# Mutating a minibinder against a glyoxalase superfamily protein

The target was a glyoxalase/bleomycin resistance protein/dioxygenase superfamily protein.

Target sequence: MKINRSAVSLTVEDVDASAAFFADHLGFRPEMAADGFVSLAHPNAGLNVVFLRRGLEVLPEGFRDQHAAGLILAFTVDDAAAEQDRLRAAGARVTMPLRDEPWGERLFQVTDPNGVVVQFVQWLTTE

Starting binder: SPKTPVEKELEELINLADKKIKEGRKFFEEGKTEELRKILEELREILEKLEKIRAENDFDWEVELYSRVGMSNITKFLKKHLQ

Modelled complex:
Amino acid sequence: MKINRSAVSLTVEDVDASAAFFADHLGFRPEMAADGFVSLAHPNAGLNVVFLRRGLEVLPEGFRDQHAAGLILAFTVDDAAAEQDRLRAAGARVTMPLRDEPWGERLFQVTDPNGVVVQFVQWLTTE
Amino acid sequence: SPKTPVEKELEELINLADKKIKEGRKFFEEGKTEELRKILEELREILEKLEKIRAENDFDWEVELYSRVGMSNITKFLKKHLQ
């Protein structure tokens, strides 16, 4: 299978709030926008993020009214401690503070205004 | 990937439609019936152009979904104000 492009779409209550969070704090840029839809790109995350308003009739019935529960967006970064400090200073909600895991990851999580969880991971033991 | 010329045209039409819908809501609230009627005519023209673009092009799923959301917003507004 050859994959030429990657994206995730997330159904949220307030599309503009999530789009602003990803743009203002995570370095994403809006690409396309309509009422109830924003797609965002990042220069090096390798993944577009699409926010969709709950209840849109263009969505499948089983998906239309569900928040994306249990989903974590995970990004590997060079310096997780520096990113946590920057995000806290910018007012982002850190919902899992920085910690080191026994398998060699340093990670923390933020949560956006719609409850979207984003994890940042730094590998401590691999060069 | 950079946007193709047709993707840019699609985006321009959807952005214009969103602005016209916002103006149309304001005209409706103010009781400006003739101004609203002109907005509805413009939105039908935009919808026809969008239908043609979608019929003539194969878009990946993200652009396809974007176009469906933009067109759904137009049809929803037209249906509300033609009843």

Nothing was measured at the bench; all structures and binding effects were computed predictions.

## Design 1

Given Glu11→Met/Asp60→Glu/Arg68→Ala, the binder was predicted to bind about as well as the starting design, which remained the parent. On helix 1, Met11 packed against target Met32, which the glutamate had only grazed. Loop residue 60 kept its salt bridge to target Arg5. On helix 3, Ala68 still touched target Val58 but lost arginine's hydrogen bond to its backbone. Small gains and losses may have cancelled.

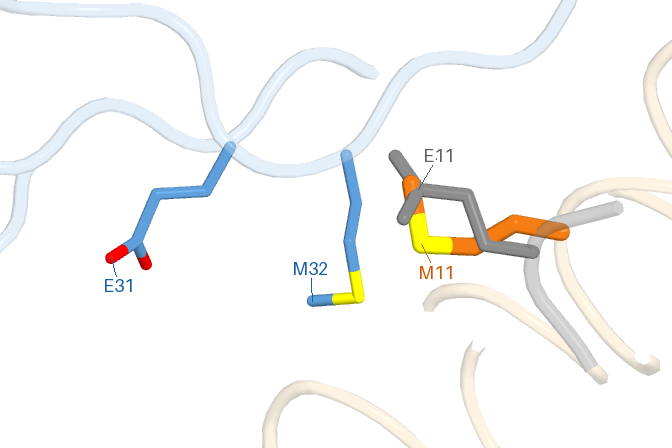
Glu11→Met beside target Glu31 and Met32, with the old side chain gray, the new one orange and target residues blue. Each close-up shows one of several predicted models, with close polar atoms joined by dashes; the discussion ignores those that don't recur across predictions.

## Design 2

With Ser1→Lys/Tyr66→Phe, the modelled binder performed like the parent, which was retained. Position 1 lost only a glancing contact with target Glu31. On helix 3, Phe66 covered target Met32, Ala33, Ala34 and Phe37 just as tyrosine had, suggesting that this largely nonpolar patch had little use for the hydroxyl.

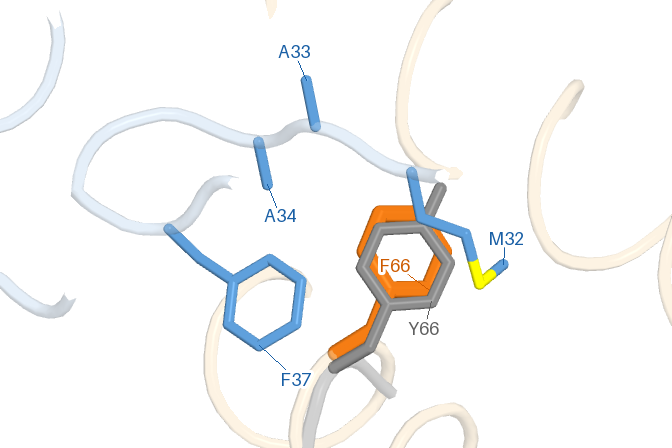
Tyr66→Phe with target Met32, Ala33, Ala34 and Phe37.

## Design 3

Versus the parent, the Asp18→Trp/Glu45→Val variant was predicted to be the stronger binder, and it became the new parent. Asp18, on helix 1, had hydrogen-bonded to the backbone of target Asp35; the indole instead lay across target Ala33, Ala34 and Asp35. Burying that surface and removing an acid near another acid plausibly helped. Position 45, on helix 2, made no lasting target contact in either form, although its contribution could not be separated.

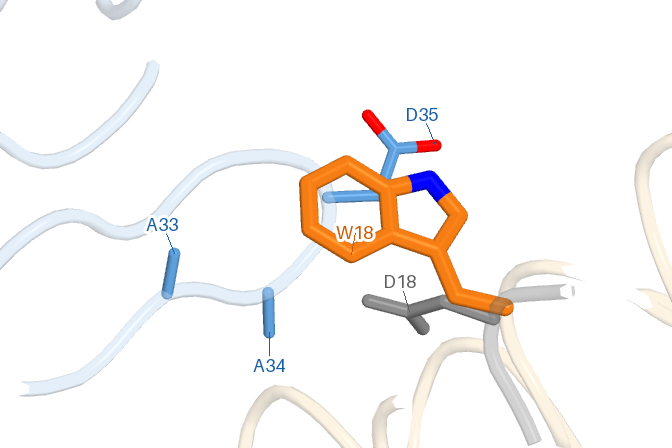
Asp18→Trp with target Ala33, Ala34 and Asp35.

## Design 4

Relative to the parent, Glu11→Arg/Trp18→Tyr made the predicted interaction weaker. Arg11 gained packing on target Met32, and Tyr18 met the same residues as tryptophan, while binder Lys3 lost its hydrogen bond to the backbone of target Glu31. The smaller ring may have buried less surface, but the contacts did not clearly explain the loss.

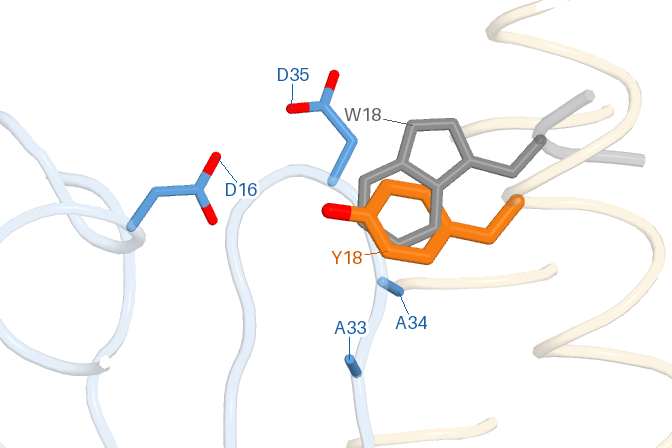
Trp18→Tyr with target Ala33, Ala34 and Asp35.

## Design 5

For Glu7→Ala/Trp18→Ser/Glu62→Arg, the computed outlook was far worse than the parent's, and the binder could not be placed reliably. In the parent, Glu62 on helix 3 formed a salt bridge with target Arg5, hydrogen-bonded to target Asn48 and rested against target Val50. Arginine would bring positive charges together there, and serine would give up the packing of Trp18. Glu7 had made no steady contact.

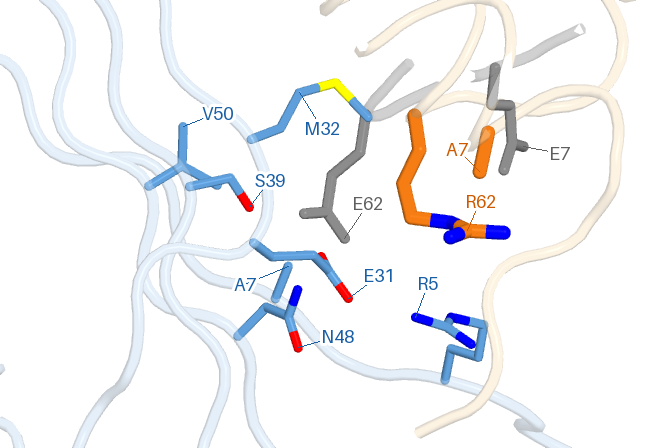
Glu62→Arg and Glu7→Ala, with target residues including Arg5, Glu31, Asn48 and Val50.

## Design 6

Given Lys3→Glu/Glu11→Phe/Arg68→Glu, the binder was expected to bind worse than the parent. Phe11 reached target Met32 and Glu68 stayed against target Val58, but loop residue 3 lost its hydrogen bond to the backbone of target Glu31. A carboxylate was probably a poor substitute for lysine near that acidic residue.

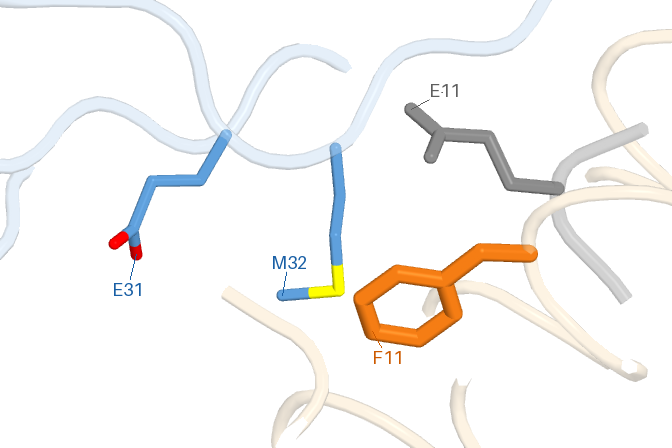
Glu11→Phe with target Glu31 and Met32.

## Design 7

With Glu62→Arg/Arg68→Thr/Asn73→Arg, the modelled binder fell far short of the parent and found no dependable binding position. These helix 3 residues had engaged target Arg5, Val58 and the Asp35 backbone, respectively. Charge reversal at 62 was again a suspect, though all three contacts were at stake.

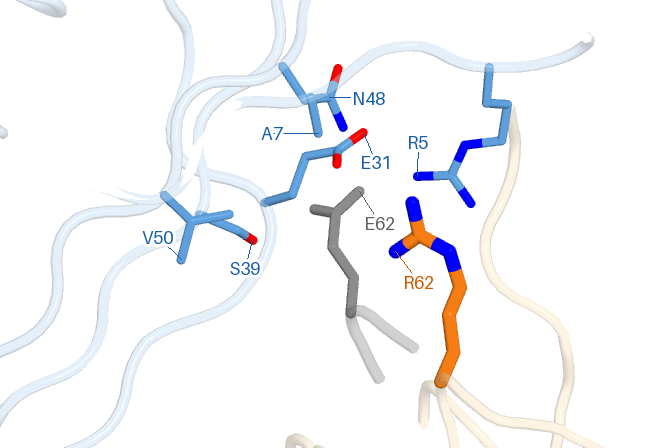
Glu62→Arg laid onto the parent's pose, near target Arg5, Glu31, Asn48 and Val50.

## Design 8

Versus the parent, the Lys3→Phe/Glu11→Gln variant was predicted to be about equally good, and was not carried forward. Phe3 exchanged lysine's hydrogen bond for packing on target Glu31 and Met32, and Gln11 also settled against Met32. The new packing may have made up for the lost bond.

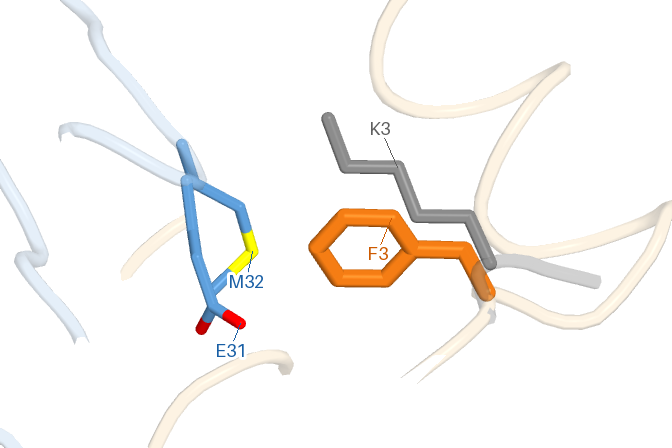
Lys3→Phe with target Glu31 and Met32.

## Design 9

Relative to the parent, Glu11→Arg/Trp18→Tyr/Tyr66→Trp made the computed interaction much weaker. Only Trp66 distinguished this from design 4, so the extra loss pointed to that residue. It gained a hydrogen bond to the backbone of target Ala33 but left Ala34, while binder Val63 came off target Met32. The indole was probably too bulky for helix 3 to seat closely.

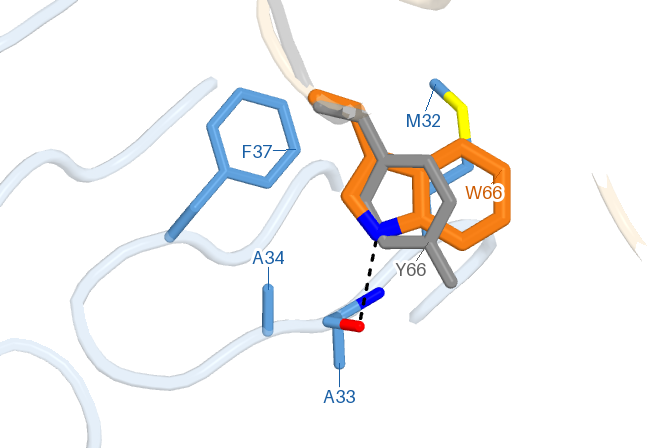
Tyr66→Trp with target Met32, Ala33, Ala34 and Phe37.

## Design 10

For Leu65→Ala/Tyr66→Asn/Arg68→Lys, the predicted outlook against the parent was negative. Ala65 lost leucine's contacts with target Phe37 and Leu52, Asn66 no longer covered target Ala33 and Ala34, and Lys68 scarcely reached target Val58. Binder Glu62 also lost its salt bridge. New salt bridges from binder Lys3 and Glu7 apparently could not compensate for a stripped hydrophobic face on helix 3.

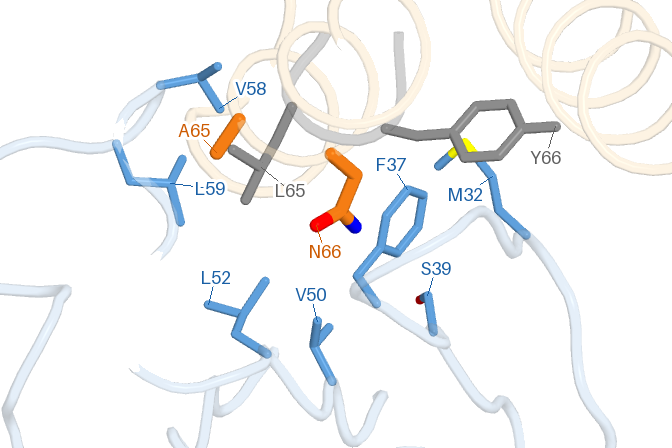
Tyr66→Asn and Leu65→Ala, with target residues including Met32, Phe37 and Leu52.

## Design 11

Given Asp60→Glu/Glu62→Asp/Asn73→Tyr, the binder was predicted to bind far worse than the parent, with no trustworthy placement. Glu60 had been tolerated in design 1, which cast suspicion on the other two. Asp62 kept the charge but may have been too short to engage target Arg5 and Asn48, while Tyr73 replaced the small amide that had bonded to the target's Asp35 backbone.

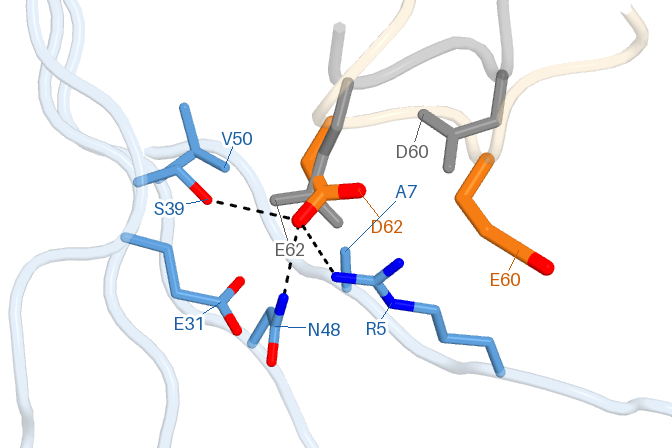
Glu62→Asp and Asp60→Glu near target Arg5, Glu31, Asn48 and Val50.

## Design 12

With Arg25→Lys/Glu62→Arg, the modelled binder underperformed the parent by a wide margin. Arg62 sat close to target Arg5, like charge against like, with none of glutamate's interactions, and binder Asp60 lost its own bridge to Arg5. Repulsion was the likely main cause, although the helix 1 mutation also removed a salt bridge between Arg25 and target Asp35.

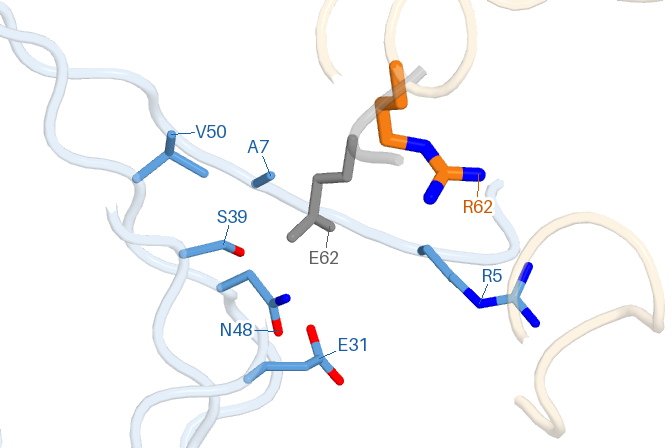
Glu62→Arg near target Arg5, Glu31, Asn48 and Val50.

## Design 13

Versus the parent, the Glu7→Pro/Tyr66→Phe variant was predicted to be a much weaker binder, and its position on the target was uncertain. Phe66 had seemed harmless in design 2, and Glu7 had no steady target contact to lose. Proline, lacking a backbone amide hydrogen, may have distorted helix 1.

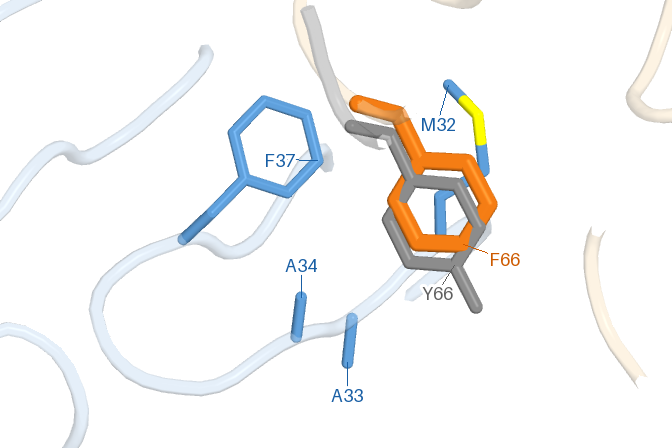
Tyr66→Phe with target Met32, Ala33, Ala34 and Phe37.

## Design 14

Relative to the parent, Asn15→Tyr/Arg25→Asn/Val69→Asn made the predicted interaction far weaker, leaving no well-defined complex. Val69 on helix 3 had lain against target Phe37 and Leu56, where a polar amide would be costly to bury. Losing Arg25's bridge to target Asp35 could also have hurt, as could a large ring at position 15, which had only brushed target Ala33.

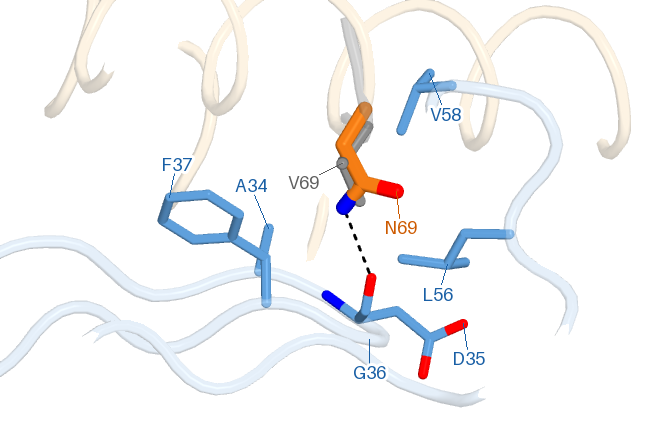
Val69→Asn near target Ala34, Phe37, Leu56 and Val58.

## Design 15

For Glu11→Gln/Asp60→Asn/Tyr66→Val, the computed outlook was positive, and this design replaced the parent. Val66 kept all of tyrosine's packing partners, and binder Ile14 and Val69 now reached target Ala34. Gln11 packed on target Met32 and Ala33 and hydrogen-bonded to the latter's backbone, a bond absent in design 8. The smaller valine may have let both helices settle closer, though no mutation was tested alone. The gain came despite lost salt bridges from binder positions 60 and 25 to target Arg5 and Asp35.

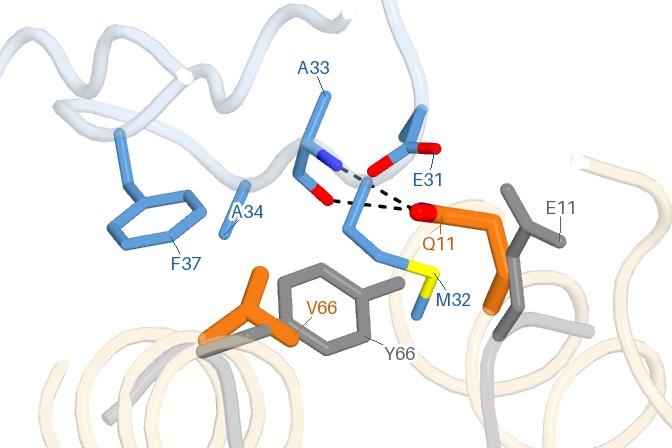
Tyr66→Val and Glu11→Gln with target Glu31, Met32, Ala33, Ala34 and Phe37.

## Design 16

Given Lys3→Phe/Trp18→Asp/Leu65→Met, the binder was expected to bind much like the new parent, which was kept. Phe3 again packed on target Glu31 and Met32, and Met65 held target Phe37 while exchanging Leu52 for Val58. Asp18 gave up target Ala33 and Ala34 but recovered its hydrogen bond to the Asp35 backbone. Either tryptophan mattered less in this background or the other mutations compensated.

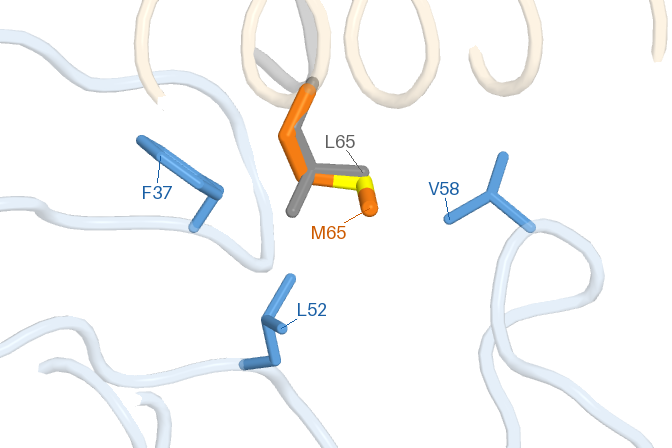
Leu65→Met with target Phe37, Leu52 and Val58.

## The final design

Design 15 was the best overall, with a confidently modelled interface and better predicted binding than the start. It carried Glu11→Gln/Asp18→Trp/Glu45→Val/Asp60→Asn/Tyr66→Val.

Final binder: SPKTPVEKELQELINLAWKKIKEGRKFFEEGKTEELRKILEELRVILEKLEKIRAENDFNWEVELVSRVGMSNITKFLKKHLQ

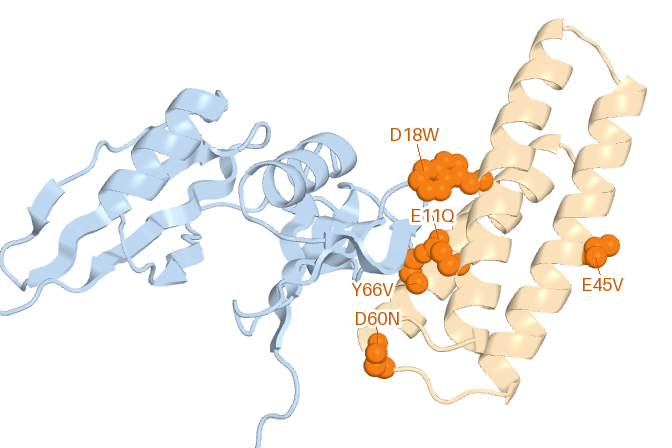
The final complex, with the target pale blue, the binder pale orange and side chains that differ from the start as orange spheres.

## What the target wanted

The predictions favored a hydrophobic face on helix 3, with binder Leu65, Val66 and Val69 around target Phe37 and its nonpolar neighbors. Position 66 accepted tyrosine or phenylalanine, but the best design had compact valine. Binder Trp61 and Val63 added packing and were never varied.

They also favored glutamate at binder position 62, facing target Arg5 and Asn48. Every design that replaced it fared far worse, though always with other mutations, whereas the salt bridge from position 60 appeared dispensable. Binder Gln11, Arg68 and Asn73 supplied hydrogen bonds to the target backbone, and Trp18 over target Ala33 to Asp35 looked useful but not essential.

The predictions argued against arginine or a shortened acid at 62, tryptophan at 66, alanine at 65, asparagine at 66 or 69, and proline in helix 1, with the caveat that most of these were seen only in combination.